# Tuning a nanobody against adenosylcobinamide amidohydrolase

A glutamate on a helix, surrounded by binder side chains, marked an acidic site on the target, adenosylcobinamide amidohydrolase from Rhodobacterales. All structures and binding outcomes here were computed, and none was measured in an assay.

Target sequence: MLTLSPPWLTFDLGQPMQILSFAPHNGGLVEARRILWREVRNADLSEDLDAIAWLEAQLEDREATDAVCFLTSRRLDAHRSATATEDGVTATAVVTAGLSNAERIGTRLPQTWMQPAKDWGTINIALRLSCPLGQTALIEALSLVAEARTAAVLEARTDLPTGRATGTGTDCIAVAVPKGCAAFAGKHTAAGHALGRAAYEATLAAVKDWQRDAEGW

Starting nanobody: QVQLVESGGGSVQAGGSLRLSCAASGSISSLHMMGWYRQAPGKQRELVAAIFSDGRKAYADFVKGRFTISRDNAKNTVYLQMNSLKPEDTAVYYCKAVRKVEGPTVERFRYWGQGTQVTVSS

A model of the two together, with the target as the first chain:
């Protein structure tokens, strides 16, 4: 299911699924079997269009253009995962996290405060849910993953001159479900509870691992 | 079917330049990507450069600004300008094309040229 072969991390979903994401490759709503991370060691990927073209060429070389794919400068062996089950609904989250470009939503850091980062970090979350969802419920599920991520980042207590960080400027989420027609995935449903718990736990663990690494820098 | 014909290979001294050409013909209206790959003896084939139908370009890390990919849409031809050549660039260079057909499902078809030899002597 989860395979680490640097510079790639592969999450095989076990079957083709509906994946809603804003990933740089195959973002939007697509059908795919895999979610990938591509580690990038070059911190000068400054244009999103060039980075997306570069990534597609890498995926073509690997014959993986059918996948959804994230970019990250975080070392991929620092991925963390969590599984939660509620009323027979299982959610699995896989997270890589780097917070060197952390920010508090609704504020702007002064440019002079930006540290020269050793890596450009982001929080990338893949969430697989076992229950089929309709499109509206899938949108709701993605919203809940973002809420769980924010809660985890707040709990990790990364403080900035502008307040406590809520995420990074380049965060990304992909939510994968079997195709279906279920209308709801809110916090009080089994699906919403399971995905929220999995996303929160995996994100908190990944952020704390980053903080421990950053203390040694 | 897409057919690819490479030209422009040959021998040069280190520091020299070559320009490779790849002309595409056949069912080319749905071409999504064209690119250059190379294979040195005893090594696996590797990406050199790619150009997409929307004009985006990608390069392998080892290129380091020495090579430039471009396209002439009127001729359906892709070029690789190779400058500051090194002996390590010696390889057979292959043109690749990817045709992307959108319908109920998206299908990708991949085509390769026969290759052109580039030899860089020290």
């Amino acid at each position: 299911m989860l395979t680490l072969s640097p510079p790639w991390l592969t999450f095989d979903l076990g079957q083709p699924m509906q994946i809603l994401s804003f990933a740089p490759h195959n973002g939007g709503l697509v059908e795919a079997r895999r979610i990938l991370w591509r580690e990038v060691r070059n911190a000068d990927l400054s244009e999103d269009l060039d980075a997306i073209a570069w990534l597609e060429a890498q995926l073509e070389d690997r014959e993986a253009t059918d996948a959804v794919c994230f970019l990250t400068s975080r070392r991929l062996d620092a991925h963390r995962s969590a599984t939660a089950t509620e009323d027979g609904v299982t959610a699995t989250a896989v997270v890589t996290a780097g917070l060197s470009n952390a920010e508090r939503i609704g504020t702007r850091l002064p440019q002079t405060w930006m540290q020269p980062a050793k890596d450009w970090g982001t929080i990338n979350i893949a969430l697989r849910l076992s229950c089929p969802l309709g499109q509206t419920a899938l949108i709701e599920a993605l919203s809940l993953v973002a809420e769980a991520r924010t809660a985890a980042v707040l709990e990790a207590r990364t403080d900035l001159p502008t307040g406590r960080a809520t995420g990074t400027g380049t965060d990304c989420i992909a939510v994968a479900v079997p195709k279906g027609c279920a209308a709801f995935a809110g916090k009080h449903t089994a699906a919403g509870h399971a995905l929220g718990r999995a996303a929160y736990e995996a994100t908190l663990a990944a952020v704390k691992d980053w903080q421990r690494d950053a203390e040694g820098w | 079917q897409v057919q690819l014909v490479e030209s422009g290979g040959g021998s040069v001294q280190a520091g020299g330049s070559l320009r490779l050409s790849c002309a595409a013909s056949g069912s080319i209206s749905s071409l999504h990507m064209m690119g250059w790959y190379r294979q040195a003896p005893g090594k696996q084939r590797e990406l050199v450069a790619a150009i997409f139908s929307d004009g985006r370009k990608a390069y392998a890390d080892f290129v380091k600004g020495r090579f430039t990919i471009s396209r002439d849409n009127a001729k359906n031809t892709v070029y690789l300008q190779m400058n500051s050549l090194k002996p390590e660039d010696t390889a057979v260079y292959y043109c690749k094309a990817v045709r992307k057909v959108e319908g109920p499902t998206v299908e990708r078809f991949r085509y390769w040229g026969q290759g052109t030899q580039v030899t860089v002597s020290s």

Numbering is sequential along each chain and follows no antibody scheme. That glutamate, target E60, initially formed salt bridges with binder K96 and R110 and touched binder M33 and V98. Nearby, binder H32, F52, R56 and R108 met target E56. Each mutant was built from, and compared with, the best design so far, called the reference.

## A58R and V98N

According to the prediction, A58R with V98N made the binder far worse at holding the target. Binder A58 in CDR2 had rested against target W54, and V98 in CDR3 against target E60. The mutant could not be placed reliably. Crowding by arginine or the loss of a nonpolar contact could have been responsible.

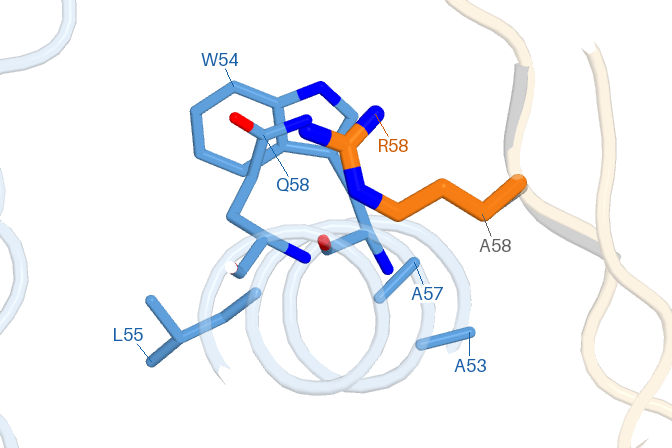
A58R overlaid on the reference pose near target A53, W54, L55, A57 and Q58, with the old side chain gray, the new one orange and target residues blue. Here and below, any dashes link polar atoms that lie close in one sampled model; some don't hold up in repeat predictions, and the text doesn't count them.

## T105E

The T105E mutant's engagement with the target likely remained steady. Binder T105 in CDR3 had no lasting contact, while the new glutamate lay near target E31, a like charge offering no attraction. Binder framework residue Y37 gained contact with target D61. The change was not kept.

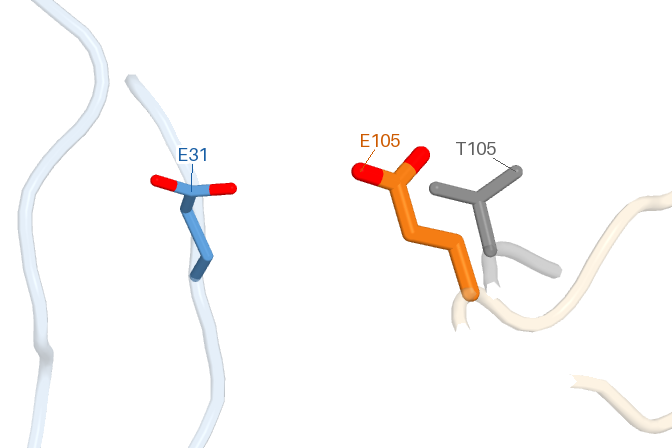
T105E beside target E31.

## F52E and R110S

Binding was modelled for F52E with R110S, which hurt it severely. Binder F52 in CDR2 had covered target A53 and E56, and R110 in CDR3 had paired with target E60. No dependable pose emerged. Adding an acid while removing a base probably suited this acidic surface poorly, though the two effects were not separated.

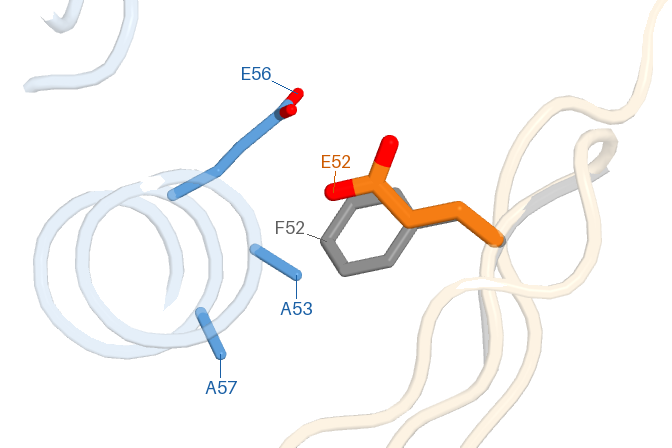
F52E overlaid on the reference pose near target A53, E56 and A57.

## K57Y

In the prediction, K57Y left the binder no better or worse at holding the target. Both side chains at this CDR2 position only grazed target A53, suggesting a peripheral role. Binder Y37 again reached target D61, and the reference stayed unchanged.

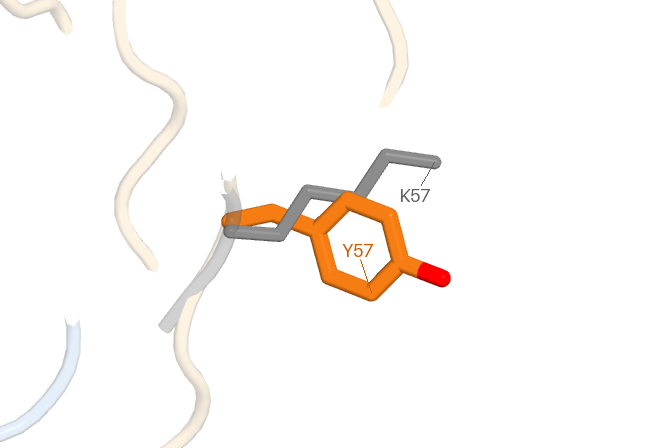
K57Y, with no target residue near enough to draw.

## M33Y and E102L

With M33Y and E102L, engagement likely faded sharply. Binder M33 in CDR1 had lain against target E60, whereas E102 in CDR3 had no stable partner. The mutant had no trustworthy pose. A rigid ring may have fitted poorly where flexible methionine had sat, but E102L could also have contributed.

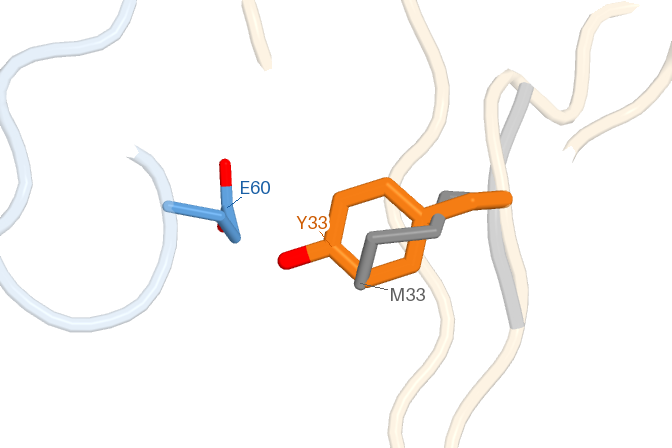
M33Y overlaid on the reference pose beside target E60.

## F52D

Binding was computed for F52D alone, which greatly weakened it. The binder lost the ring that had covered target A53 and E56 and could no longer be positioned with confidence. Aspartate probably offered too little nonpolar surface while bringing negative charge toward E56.

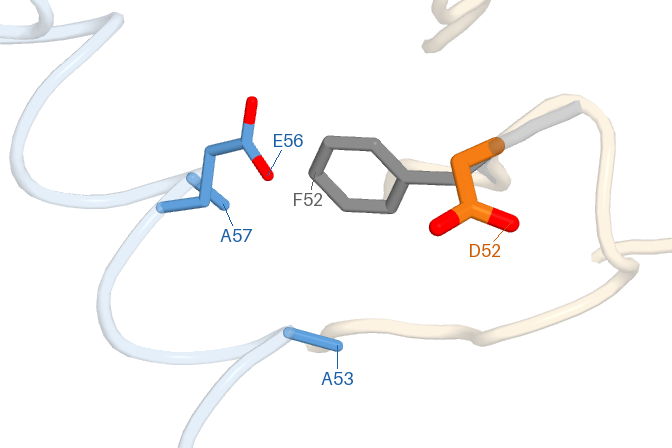
F52D overlaid on the reference pose near target A53, E56 and A57.

## V98T

V98T was predicted to make the binder far worse at holding the target. Valine had pressed against target E60, and threonine gave no reliable pose. Since the two are similar in size, swapping a methyl for a hydroxyl likely disturbed a spot that needed nonpolar character. That reading also fitted the earlier mutant containing V98N.

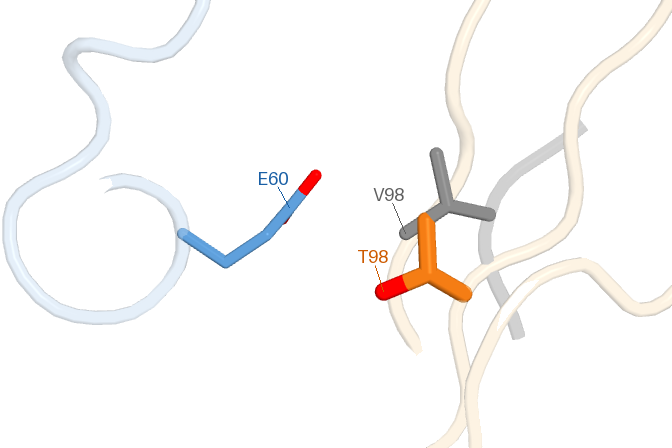
V98T beside target E60.

## S53K

The S53K mutant's engagement likely held level. Neither serine nor lysine at this CDR2 position made a persistent target contact, although binder Y37 touched target D61. Extra positive charge apparently offered little without an acidic partner in reach. The change was dropped.

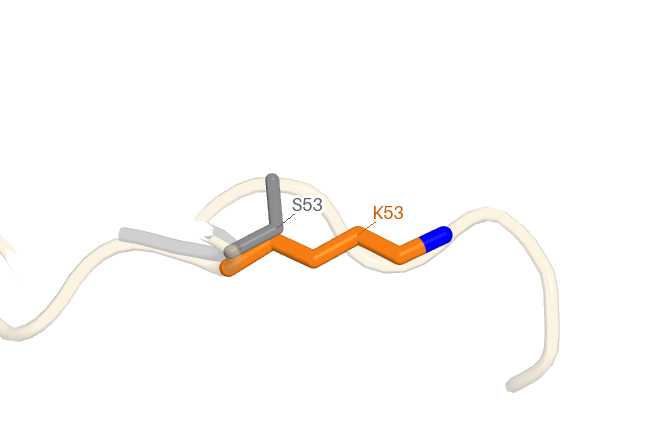
S53K, with no target residue near enough to draw.

## F52N

Binding was evaluated for F52N, which hurt it badly in the model. With the binder's ring gone from target A53 and E56, no convincing pose remained. Asparagine is neutral, so repulsion alone could not explain the losses at this position. Missing aromatic packing was the likelier common cause.

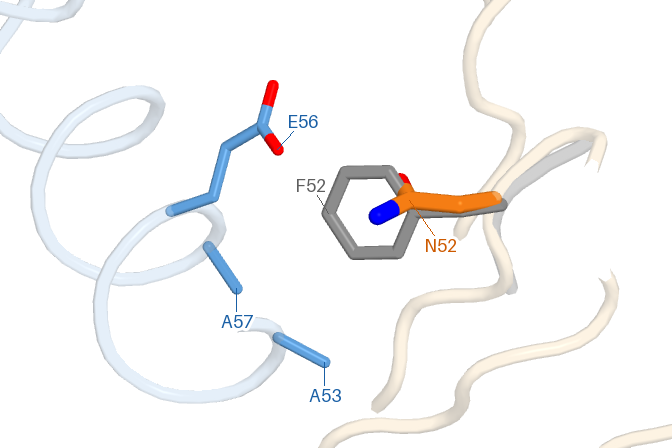
F52N overlaid on the reference pose near target A53, E56 and A57.

## M34V

According to the prediction, M34V made the binder better at holding the target. Neither side chain at this CDR1 position contacted the target consistently. Binder Y37 gained contact with target D61, but it had also done so in the mutants that made no difference, so the contacts did not explain the gain. M34V was carried forward as the new reference.

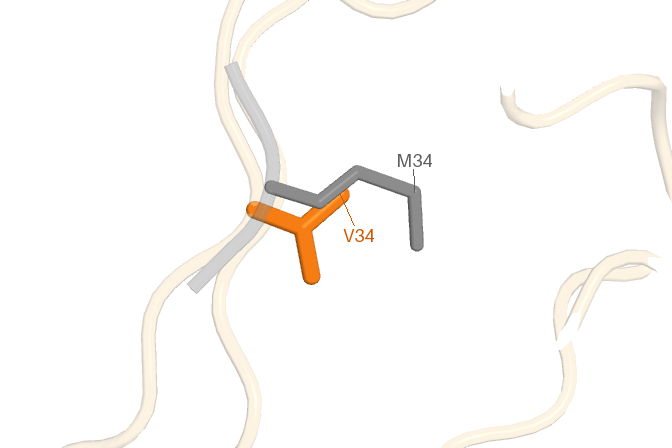
M34V, with no target residue near enough to draw.

## A50V and V106T

With A50V and V106T, engagement likely intensified. Binder position 50 in CDR2 still only brushed target A57, and position 106 in CDR3 still lacked a steady partner. Binder Y37 gained a hydrogen bond to target D61, while packing was lost between binder H32 and target E56, and from binder L47 and F52 to target A57. The hydrogen bond may have helped, but neither change could be credited alone. Both entered the reference.

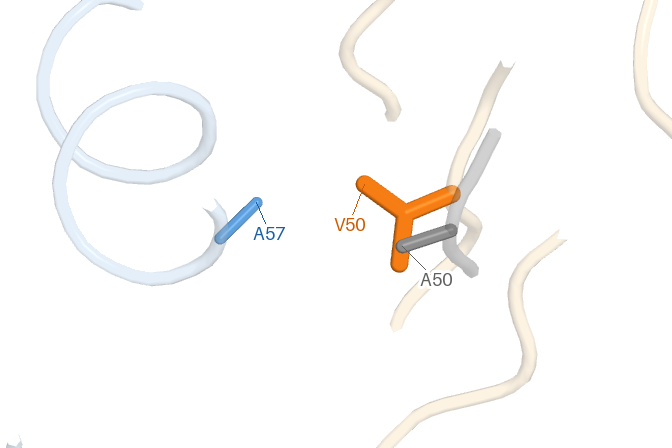
A50V beside target A57.

## H32R and F52K

Binding was modelled for H32R with F52K, which reduced it greatly. In CDR1, binder R32 replaced histidine's hydrogen bond to target E56 with a salt bridge. Binder K52 still touched target A53 but traded the ring's packing against E56 for another salt bridge. Binder R56 lost its own bridge to that glutamate, while binder M33 and V50 gained contact with target E56 and A57, respectively. The added bases may have competed for one acid without making up for the missing ring.

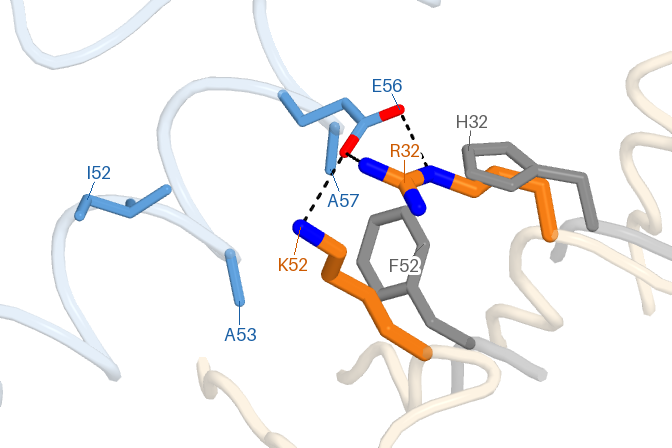
F52K and H32R near target I52, A53, E56 and A57.

## V50Y

In the prediction, V50Y improved the binder's hold on the target. Where valine had scarcely reached target A57, tyrosine lay against both A57 and E60, probably filling space along the helix. Binder H32 and M33 gained packing against target E56, as did binder L47 against target A57. Binder Y37 and A58 lost packing against target D61 and W54, respectively, and binder R56 lost its bridge to target E56. This mutant became the reference.

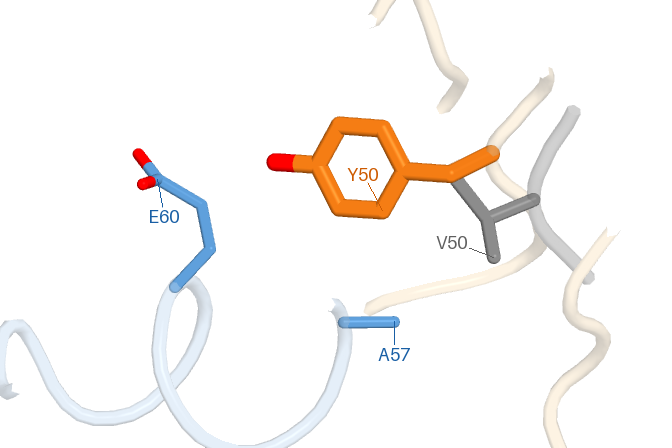
V50Y beside target A57 and E60.

## Y59I

The Y59I mutant's engagement likely stayed about the same. Binder Y59 in CDR2 had only skimmed target W54, and isoleucine made no lasting contact, so there was apparently little to lose. The reference retained Y59.

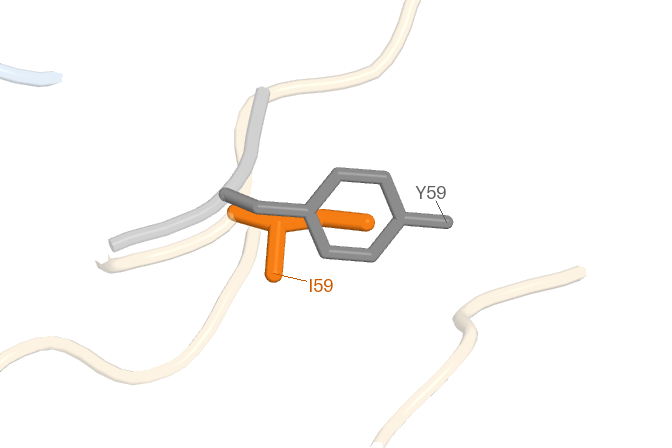
Y59I, with no target residue near enough to draw.

## A58L and R110N

Binding was computed for A58L with R110N, which hurt it severely. Binder A58 had lightly touched target A53, W54 and A57, while R110 had formed a salt bridge with target E60 and a hydrogen bond with target T65. The mutant found no reliable placement. Leucine may have crowded the helix, and asparagine lacked arginine's charge and reach, but neither change was tested alone.

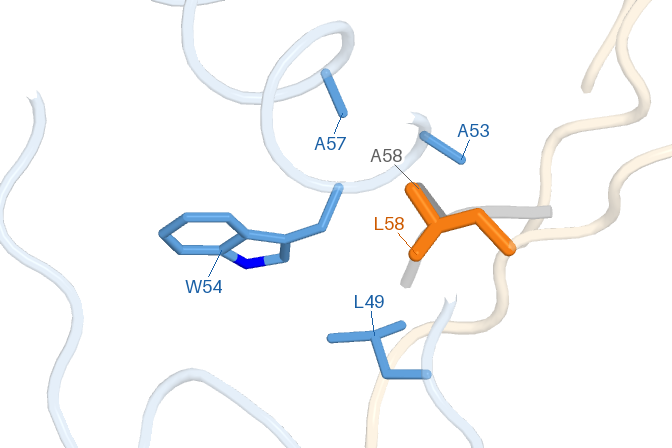
A58L near target L49, A53, W54 and A57.

## Y50A

According to the prediction, Y50A made the binder far worse at holding the target. Tyrosine's contacts with target A57 and E60 shrank to a faint touch on A57. Binder A58 regained target W54, but the hydrogen bond from binder Y37 to target D61 disappeared, along with packing of binder M33 against target E56 and binder T106 against target D66. The ring thus seemed to support its neighbours as well as making its own contacts, and Y50 was kept.

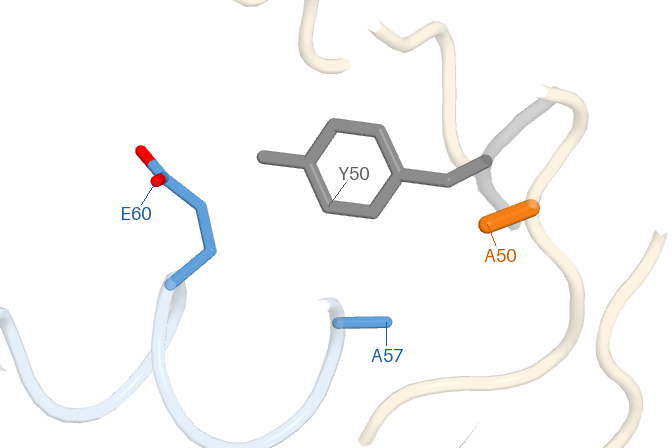
Y50A beside target A57 and E60.

## The final design

The best design was the V50Y mutant, which carried M34V, A50Y and V106T relative to the start. It was predicted to bind far better than the starting nanobody, with a confidently modelled interface.

Final sequence: QVQLVESGGGSVQAGGSLRLSCAASGSISSLHMVGWYRQAPGKQRELVAYIFSDGRKAYADFVKGRFTISRDNAKNTVYLQMNSLKPEDTAVYYCKAVRKVEGPTTERFRYWGQGTQVTVSS

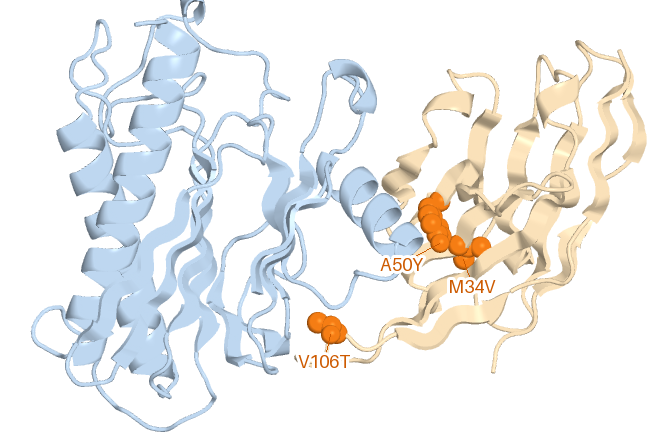
The final complex, with the target pale blue, the binder pale orange and the side chains changed from the start as orange spheres.

## What this target wanted

The predictions favored aromatic and nonpolar side chains against the target helix. Binder Y50 covered target A57 and E60, and F52 covered target A53 and E56. Binder M33 and V98 flanked target E60, while L47 met target A57 and D61. Valine was preferred over methionine at binder position 34, for reasons the contacts did not reveal.

Around this core, the favored design met the target's acids with bases and hydrogen bonds. Binder K96, R108 and R110 formed salt bridges with target E60, R108 also with target E56, and binder R56 with target D50. Binder H32 and Y37 hydrogen-bonded to target E56 and D61, respectively, and both CDR3 arginines at the interface did so to target T65.

The predictions argued against polar or charged replacements for binder F52, a polar side chain at 98 and shrinking Y50 to alanine. Enlarging binder A58, replacing R110 and introducing M33Y also looked risky, though each was seen only alongside another change. Even on this acidic site, added positive charge brought no predicted gain, whereas an aromatic ring placed against the helix did.